The B5 domain of the phenylalanine--tRNA ligase beta subunit from Wolbachia sp. subsp. Brugia malayi posed a problem of mixed chemistry. A small hydrophobic patch on its helices lay beside strands and loops rich in lysine, aspartate and asparagine. A binder had to cover nonpolar surface while compensating the neighboring polar groups for any water it displaced.

Target sequence: EADTKVSFDYQDVNKFGSVSVLPDEMFDILTKLGFSTDKKTENNWNVKVPSWRSDVTIPADLVEEVVRIYGYDKIKE

Starting antibody Fv: VH: QITLKESGPTLVKPTQTLTLTCTVSGFSLTKSGVHWIRQPPGKALEWLGVIYTTRYNYYNAAFMSRLTITKDNSKNQVVLTMNNMDPVDTATYYCARQGPGYESFDYWGQGTLVTVSS VL: DIQMTQSPSSLSASVGDRVTITCKASQDIDDYLAWYQQKPGKAPKLLIYDASNRATGVPDRFSGSGYGTDFTFTISSLQPEDIATYFCQQYYDTPYTFGQGTKLEIK

Structure prediction before any mutation:
């Protein structure tokens, strides 16, 4: 029963998501969604995935989560 | 049952392009990364790169200029292309699935020895 | 690149012996370390991940420990089928790198 863990370069959010999200915003979004994020290096973040998120298994899934929440925040503004 | 199998040429001449195909079964390429790793004879394993989606991949900087990894989810295939092969590239080439933890490799193909020689 | 240095490069032991292999990283890698078993002509098999967690189906005689730079892999009671080369792998940062291996033989 291993925890799902995903490592990714946070710059990929903007690169592959075609958005302009600040790193602190990305971190806050992931934290609010229940992910535990460790900024291991300047660019690489190691993320522990909550047990109820079986749909998050690869870095692309994290990018999608950040882009999704960022989009909701923009609508409210 | 999770399996990976490498296929492609076993003999390549210097300067030629190597193309290897990893055919997978028992897991979804849309939910798992697939890595390429090679082992030169008598030497340590070398990580070459990973593909997660058709546009989301990383390469070892040492090979980046001549390495491309692509995939076709409908065919359950991941393809390694390496240009400008040299005798030092002689190695057994493996594909492997993203494993538990952040990036261990839990299932590997049997490997295919590629010899680069005139 | 993070270098992984294993010790010893080879060792010979008897069935039933406790075997210990070490791996040292050139920088702090927390617990982002795996151990593999590779038998001649075969692909590597994952034994330990995150330094101390046994992979599914791995016998409990195999264990790992460590954090930071110094890691230990142990076989508590060596069996004849454990003849293989064992190596570590770090996944703290790319490129992921491997130790050179420890060849284990039975006397």

All structures and effects described here were computed, by predicting each complex and evaluating its interface, and none was measured. Numbering runs sequentially along each chain, with antibody residues marked heavy or light. Each mutant was built on the best design so far, called the reference, and compared with it.

## Mutant 1: heavy Gln98Tyr

Heavy Gln98, in CDR-H3, formed a hydrogen bond to the backbone of target Thr57. With tyrosine in its place, the mutant was a poorer predicted binder, and the starting design remained the reference. No reliable binding geometry emerged. A rigid ring probably could not position a polar group where the glutamine amide had been.

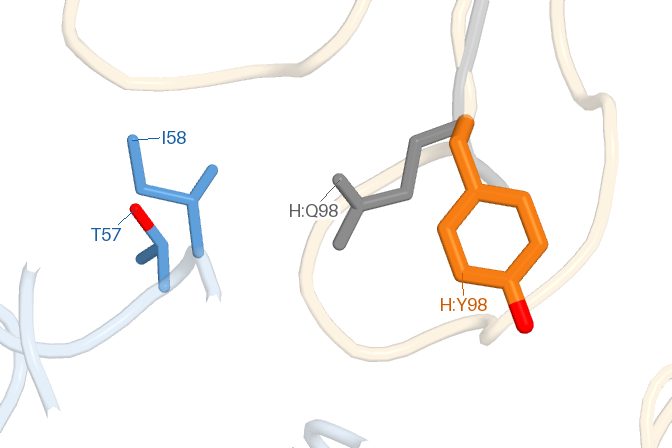
Heavy Gln98Tyr beside target Thr57 and Ile58, with the old side chain gray, the new one orange and target residues blue. Here and below, any dashes link polar atoms that lie close in one sampled model; the text goes by what most predictions agree on, which may be fewer bonds.

## Mutant 2: light Tyr32His

Histidine replaced light Tyr32 of CDR-L1, which lay against target Lys40 and Asn46 and hydrogen-bonded to the latter. The calculation disfavored the substitution, and it was dropped. The antibody's placement became uncertain, perhaps because the smaller ring could not supply both the surface and the reach of tyrosine.

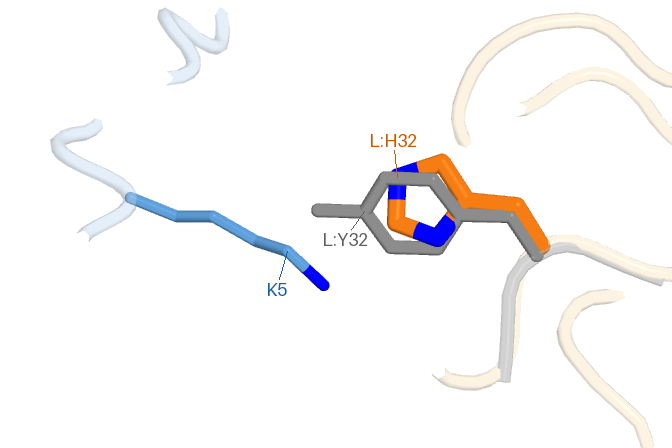
Light Tyr32His with target Lys5, the old binder superimposed on the new pose.

## Mutant 3: heavy Tyr102Ser

Heavy Tyr102 of CDR-H3 spread across target Lys5, Val6, Ser7, Asn46 and Val47 before being shortened to serine. This mutant outperformed the starting design in silico and became the reference. Serine only grazed target Lys5, and heavy Gln98 lost its hydrogen bond to target Thr57, so the contacts did not explain the gain. The large ring may have crowded the strands it touched.

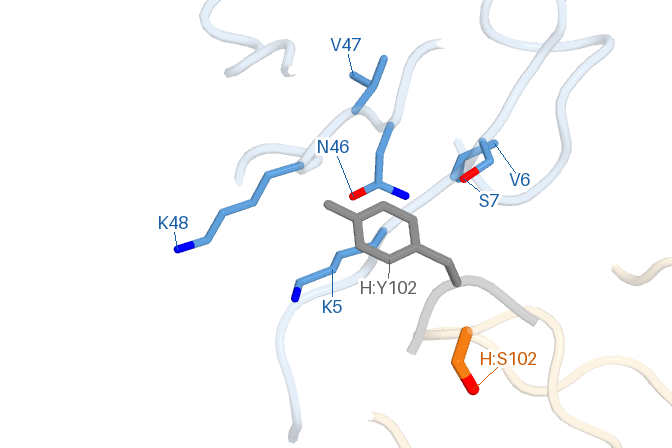
Heavy Tyr102Ser with target Lys5, Val6, Ser7, Asn46, Val47 and Lys48.

## Mutant 4: heavy Thr54Ser

This substitution removed a methyl group from heavy Thr54, a CDR-H2 residue with no persistent target contact. Predicted binding was essentially unchanged, and threonine stayed. Serine also stood clear of the target, which probably explained the indifference, although light Tyr32 and Tyr92 each lost an interaction with target Lys40.

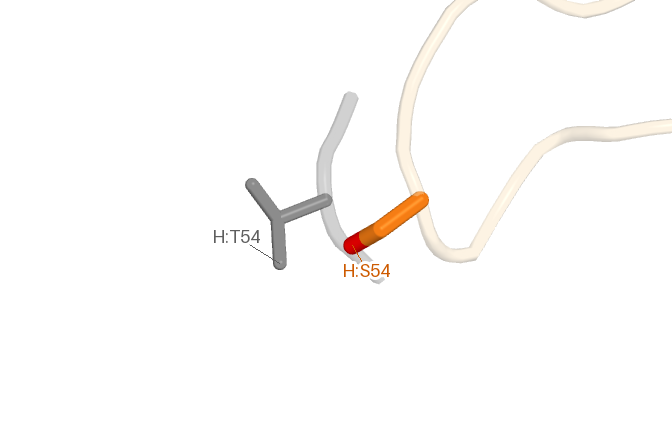
Heavy Thr54Ser, with no target residue near enough to be drawn.

## Mutant 5: heavy Tyr58His

Heavy Tyr58 in CDR-H2, a hydrogen-bond partner of target Asp12, was changed to histidine. The mutant was a far poorer predicted binder and was discarded. Its model was too uncertain to assign contacts. Histidine can donate a hydrogen bond, but it likely fell short of the carboxylate that the tyrosine hydroxyl had reached.

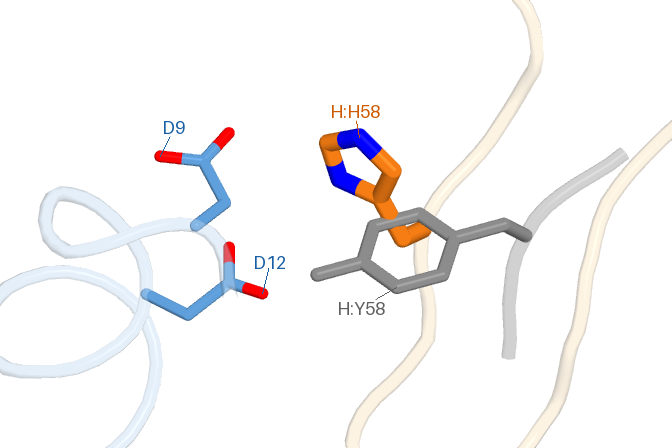
Heavy Tyr58His near target Asp9 and Asp12.

## Mutant 6: heavy Tyr52Ile

Isoleucine replaced heavy Tyr52, whose ring extended from CDR-H2 to rest on target Ile58 and Pro59. The substitution was predicted to destabilize the complex severely and was not kept. The antibody found no dependable position. Hydrophobicity alone seemed insufficient, plausibly because a flat aromatic face fits against proline better than a branched chain does.

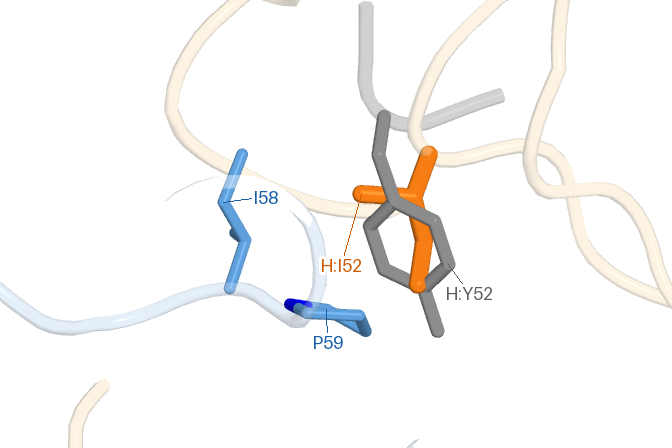
Heavy Tyr52Ile beside target Ile58 and Pro59.

## Mutant 7: light Tyr32His

Light Tyr32His was made again, now alongside heavy Ser102, where the tyrosine still contacted target Lys40 and hydrogen-bonded to target Asn46. It underperformed the reference in silico by a wide margin and was set aside. Once more the binding mode was unresolved, suggesting that histidine was a poor stand-in on either background.

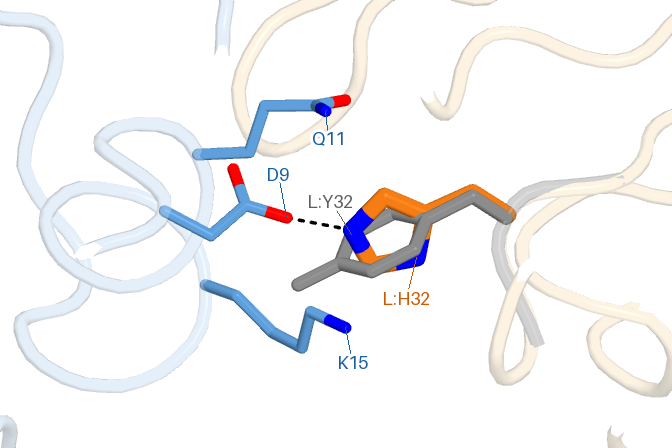
Light Tyr32His with target Asp9, Gln11 and Lys15, the old binder overlaid on the new pose.

## Mutant 8: heavy Gly33Tyr

Heavy Gly33 of CDR-H1, in marginal contact with target Ile58, was given a tyrosine side chain. The calculation strongly disfavored this mutant, so glycine remained. No trustworthy arrangement of the complex was obtained. There may have been no room for a ring, or the loop may have depended on glycine's backbone freedom.

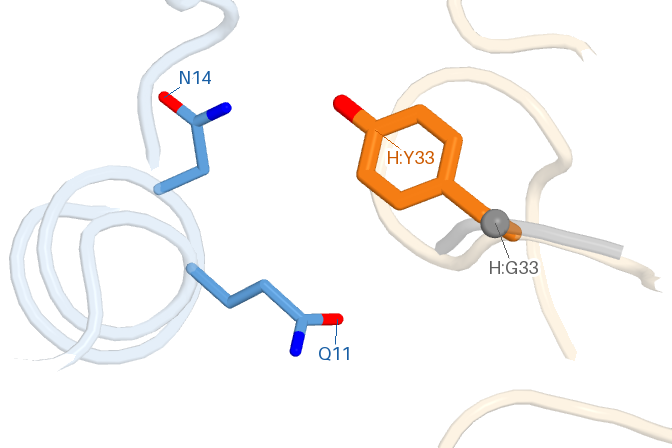
Heavy Gly33Tyr with target Gln11 and Asn14, the old binder superimposed on the new pose.

## Mutant 9: heavy Gly101Trp

Tryptophan replaced heavy Gly101 of CDR-H3, which brushed target Asp3, Thr4 and Lys5. The mutant performed about as well as the reference in silico and was not adopted. The indole lay along target Ala2, Asp3 and Thr4, and heavy Tyr58 gained packing against target Asp12. The position evidently had room, but covering this largely polar stretch may have returned little.

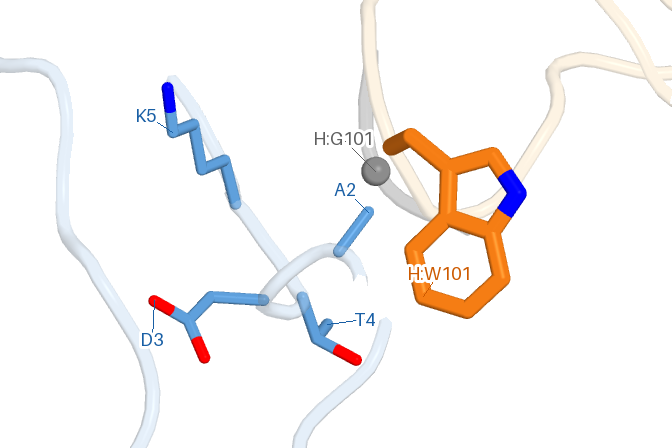
Heavy Gly101Trp alongside target Ala2, Asp3, Thr4 and Lys5.

## Mutant 10: heavy Tyr58Lys

Lysine took the place of heavy Tyr58, which hydrogen-bonded to target Asp12. This was predicted to weaken binding greatly, and the reference stood. A salt bridge was chemically conceivable, but the model gave no firm geometry to support one. A flexible cation apparently could not replace a hydroxyl held on a rigid ring.

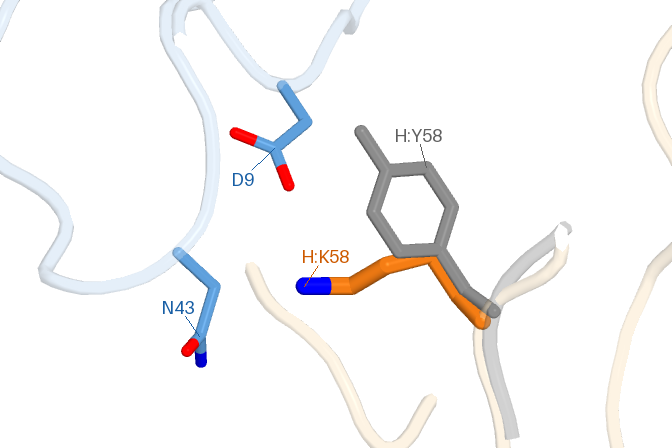
Heavy Tyr58Lys with target Asp9 and Asn43, the old binder overlaid on the new pose.

## Mutant 11: heavy Tyr56Phe

Heavy Tyr56 of CDR-H2 covered target Asp12, Phe16, Pro59, Ala60 and Val63 and hydrogen-bonded to Asp12. Removing its hydroxyl left predicted binding about level, and tyrosine was retained. Phenylalanine covered the same residues, implying that the ring did most of the work on this helical patch. Other shifts may have offset one another: heavy Arg55 engaged target Phe16 and light Tyr49 met target Ala2, while light Tyr32 and Tyr92 released target Lys40.

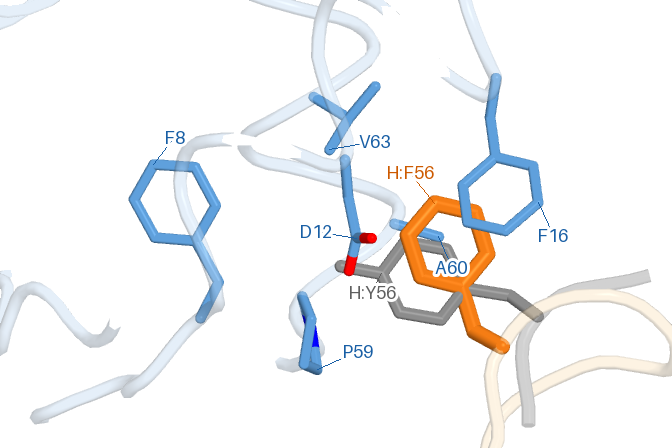
Heavy Tyr56Phe among target Phe8, Asp12, Phe16, Pro59, Ala60 and Val63.

## Mutant 12: light Asp50Gln

Light Asp50 in CDR-L2 formed a salt bridge with target Lys5 and was exchanged for neutral glutamine. The result was a poorer predicted binder, which was not carried forward. Its contacts could not be read reliably, but losing the negative charge opposite the lysine was the simplest explanation.

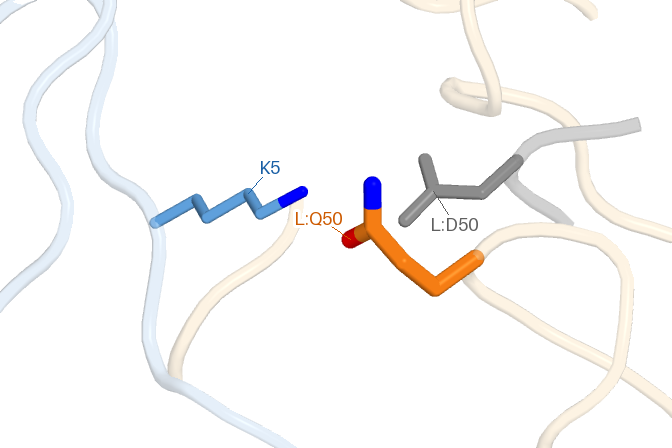
Light Asp50Gln near target Lys5.

## Mutant 13: heavy Lys31Phe

Phenylalanine replaced heavy Lys31 of CDR-H1, whose backbone hydrogen-bonded to target Thr57. The mutant underperformed in silico, so lysine stayed. The modelled orientation was doubtful, and a backbone bond alone did not explain a side-chain preference. A nonpolar ring may have been ill suited near target Asp55, whose backbone the lysine had bonded in the starting design.

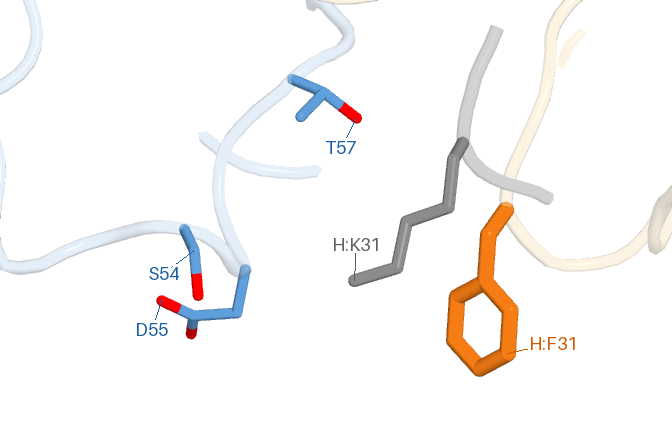
Heavy Lys31Phe with target Ser54, Asp55 and Thr57.

## Mutant 14: heavy Tyr58Asn

Heavy Tyr58, still bonded to target Asp12, was next changed to asparagine. The substitution was heavily disfavored by the calculation and was abandoned. No well-defined complex resulted. Histidine, lysine and asparagine all offered hydrogen-bond donors, so their shared outcome suggested that tyrosine's length and broad ring mattered too.

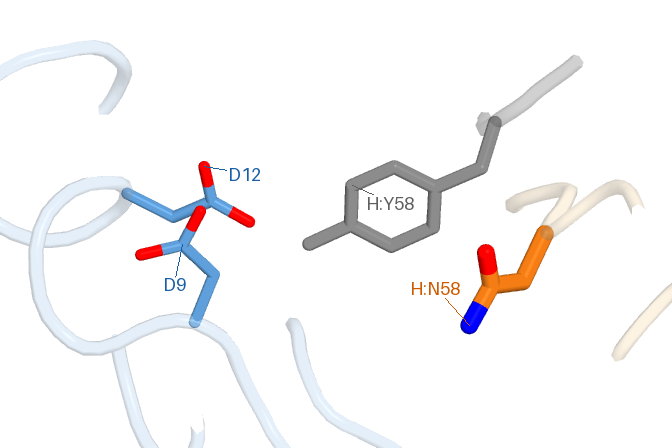
Heavy Tyr58Asn near target Asp9 and Asp12.

## Mutant 15: heavy Tyr52Val

Valine replaced the heavy Tyr52 ring that lay over target Ile58 and Pro59. A large weakening of binding was predicted, and the reference was unchanged. The antibody could not be placed with confidence. Like isoleucine, valine is branched and nonaromatic, and it probably left this nonpolar surface poorly covered.

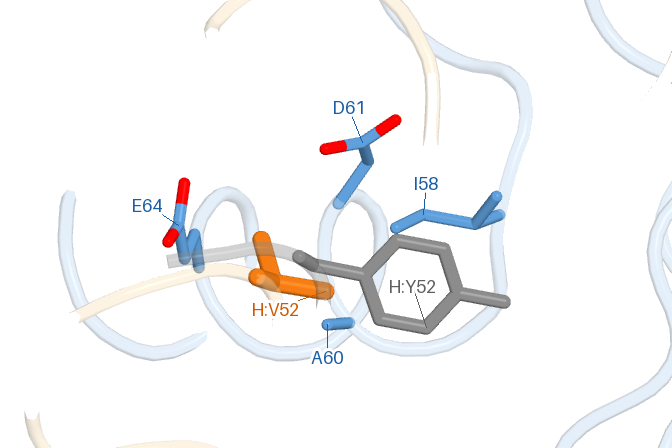
Heavy Tyr52Val with target Ile58, Ala60, Asp61 and Glu64, the old binder superimposed on the new pose.

## Mutant 16: heavy Glu103Thr

Heavy Glu103 of CDR-H3, hydrogen-bonded to the backbone of target Ser7, was changed to threonine. The substitution was predicted to stabilize the complex and joined heavy Tyr102Ser in the reference. Threonine made no lasting contact itself. However, heavy Tyr58 now leaned on target Asp9 and bonded to its backbone, and heavy Arg55 met target Phe16, while light Tyr32 and Tyr92 left target Lys40. Removing a carboxylate that was costly to desolvate may have let the antibody settle toward its CDR-H2 side.

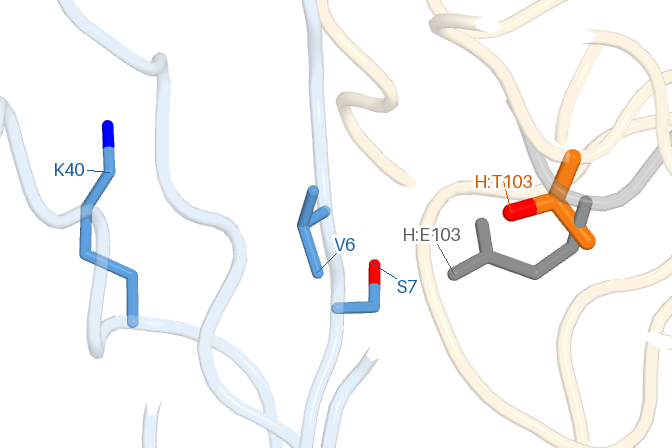
Heavy Glu103Thr with target Val6, Ser7 and Lys40.

## Mutant 17: heavy Tyr52Ile

Heavy Tyr52Ile was repeated on the new reference, in which the tyrosine still rested on target Ile58 and Pro59. It again gave a much poorer predicted binder and was rejected. The binding geometry was indeterminate, so the added CDR-H2 contacts apparently could not compensate for losing this ring.

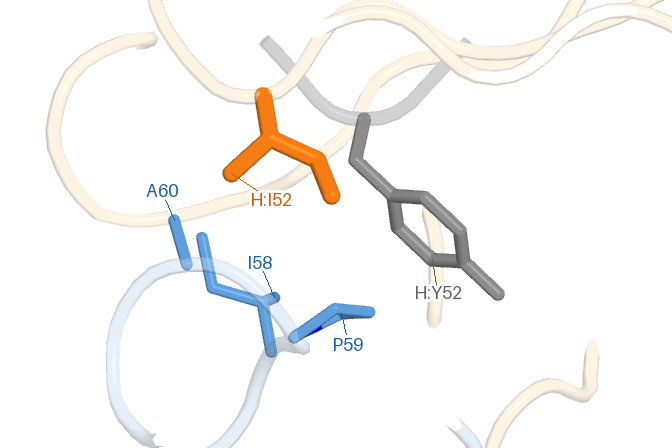
Heavy Tyr52Ile beside target Ile58, Pro59 and Ala60.

## Mutant 18: heavy Gly101Tyr

Tyrosine replaced heavy Gly101, which by now shared a main-chain hydrogen bond with target Lys5. The calculation favored this mutant, and it became the reference. The main-chain bond persisted, the ring gained no consistent contact, and light Asp93 lost its interactions with target Asn43 and Asn44. The contacts thus left the gain unexplained. Replacing glycine may have steadied the loop, although tryptophan had been neutral on the earlier reference, so any such effect depended on the side chain or the background.

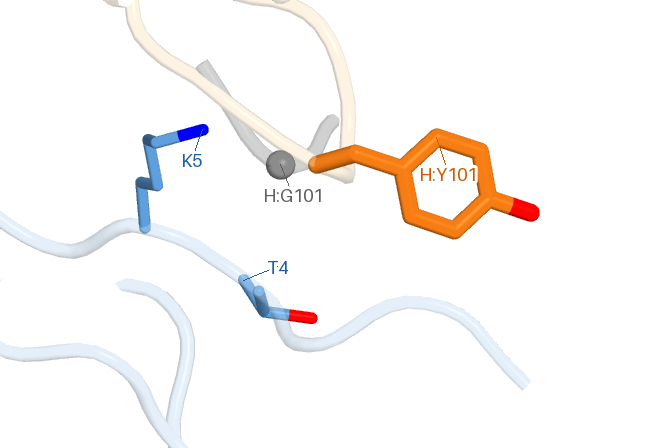
Heavy Gly101Tyr beside target Thr4 and Lys5.

## The resulting design

The best design combined heavy Gly101Tyr + Tyr102Ser + Glu103Thr, all in CDR-H3. It was a far better predicted binder than the starting antibody, although its modelled interface carried only moderate confidence.

Final sequence: VH: QITLKESGPTLVKPTQTLTLTCTVSGFSLTKSGVHWIRQPPGKALEWLGVIYTTRYNYYNAAFMSRLTITKDNSKNQVVLTMNNMDPVDTATYYCARQGPYSTSFDYWGQGTLVTVSS VL: DIQMTQSPSSLSASVGDRVTITCKASQDIDDYLAWYQQKPGKAPKLLIYDASNRATGVPDRFSGSGYGTDFTFTISSLQPEDIATYFCQQYYDTPYTFGQGTKLEIK

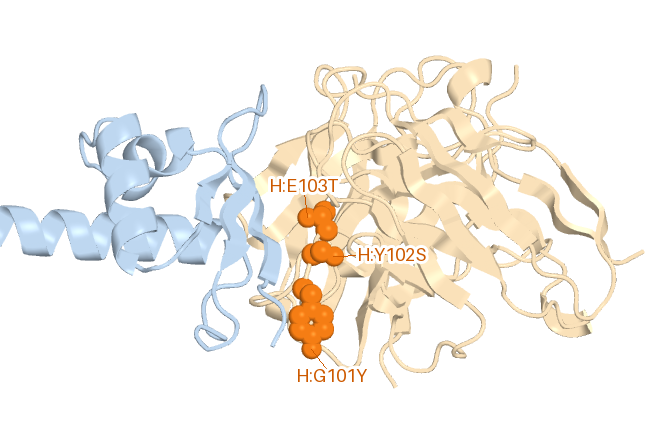
The whole final complex, with the target pale blue, the binder pale orange and the side chains that differ from the start as orange spheres.

## What this target asked of a binder

The predictions favored aromatic side chains in CDR-H2 over the helical patch and its rim. Heavy Tyr52 covered target Ile58 and Pro59. Heavy Tyr58 lay against target Phe8, Asp9 and Pro59 while hydrogen-bonding to Asp12 and the Asp9 backbone. Heavy position 56 accepted either tyrosine or phenylalanine against target Phe16, Pro59, Ala60 and Val63.

Along the strands, the calculations favored negative charge and a tyrosine around target Lys5. In the final model, light Asp31 and Asp50 formed salt bridges with that lysine, and light Tyr32 contacted both it and target Asn46. Light Tyr92, Asp93 and Thr94 added hydrogen bonds between target Asp38 and Asn46, while light Asp30 sat near the like charge of target Asp38. Of these light positions, only 32 and 50 were tested. In CDR-H3, the preferred pattern was tyrosine at heavy 101, paired through its backbone with target Lys5, followed by small, neutral, polar residues at 102 and 103.

The predictions argued against branched aliphatic residues at heavy 52, other polar side chains of the kinds tried at heavy 58, histidine at light 32 and loss of the charge at light 50. They also disfavored the aromatic rings introduced at heavy 31, 33 and 98. Extra contact alone was a poor guide, since the predicted gains came from keeping the CDR-H2 rings and reshaping CDR-H3, even where that loop gave up contacts of its own.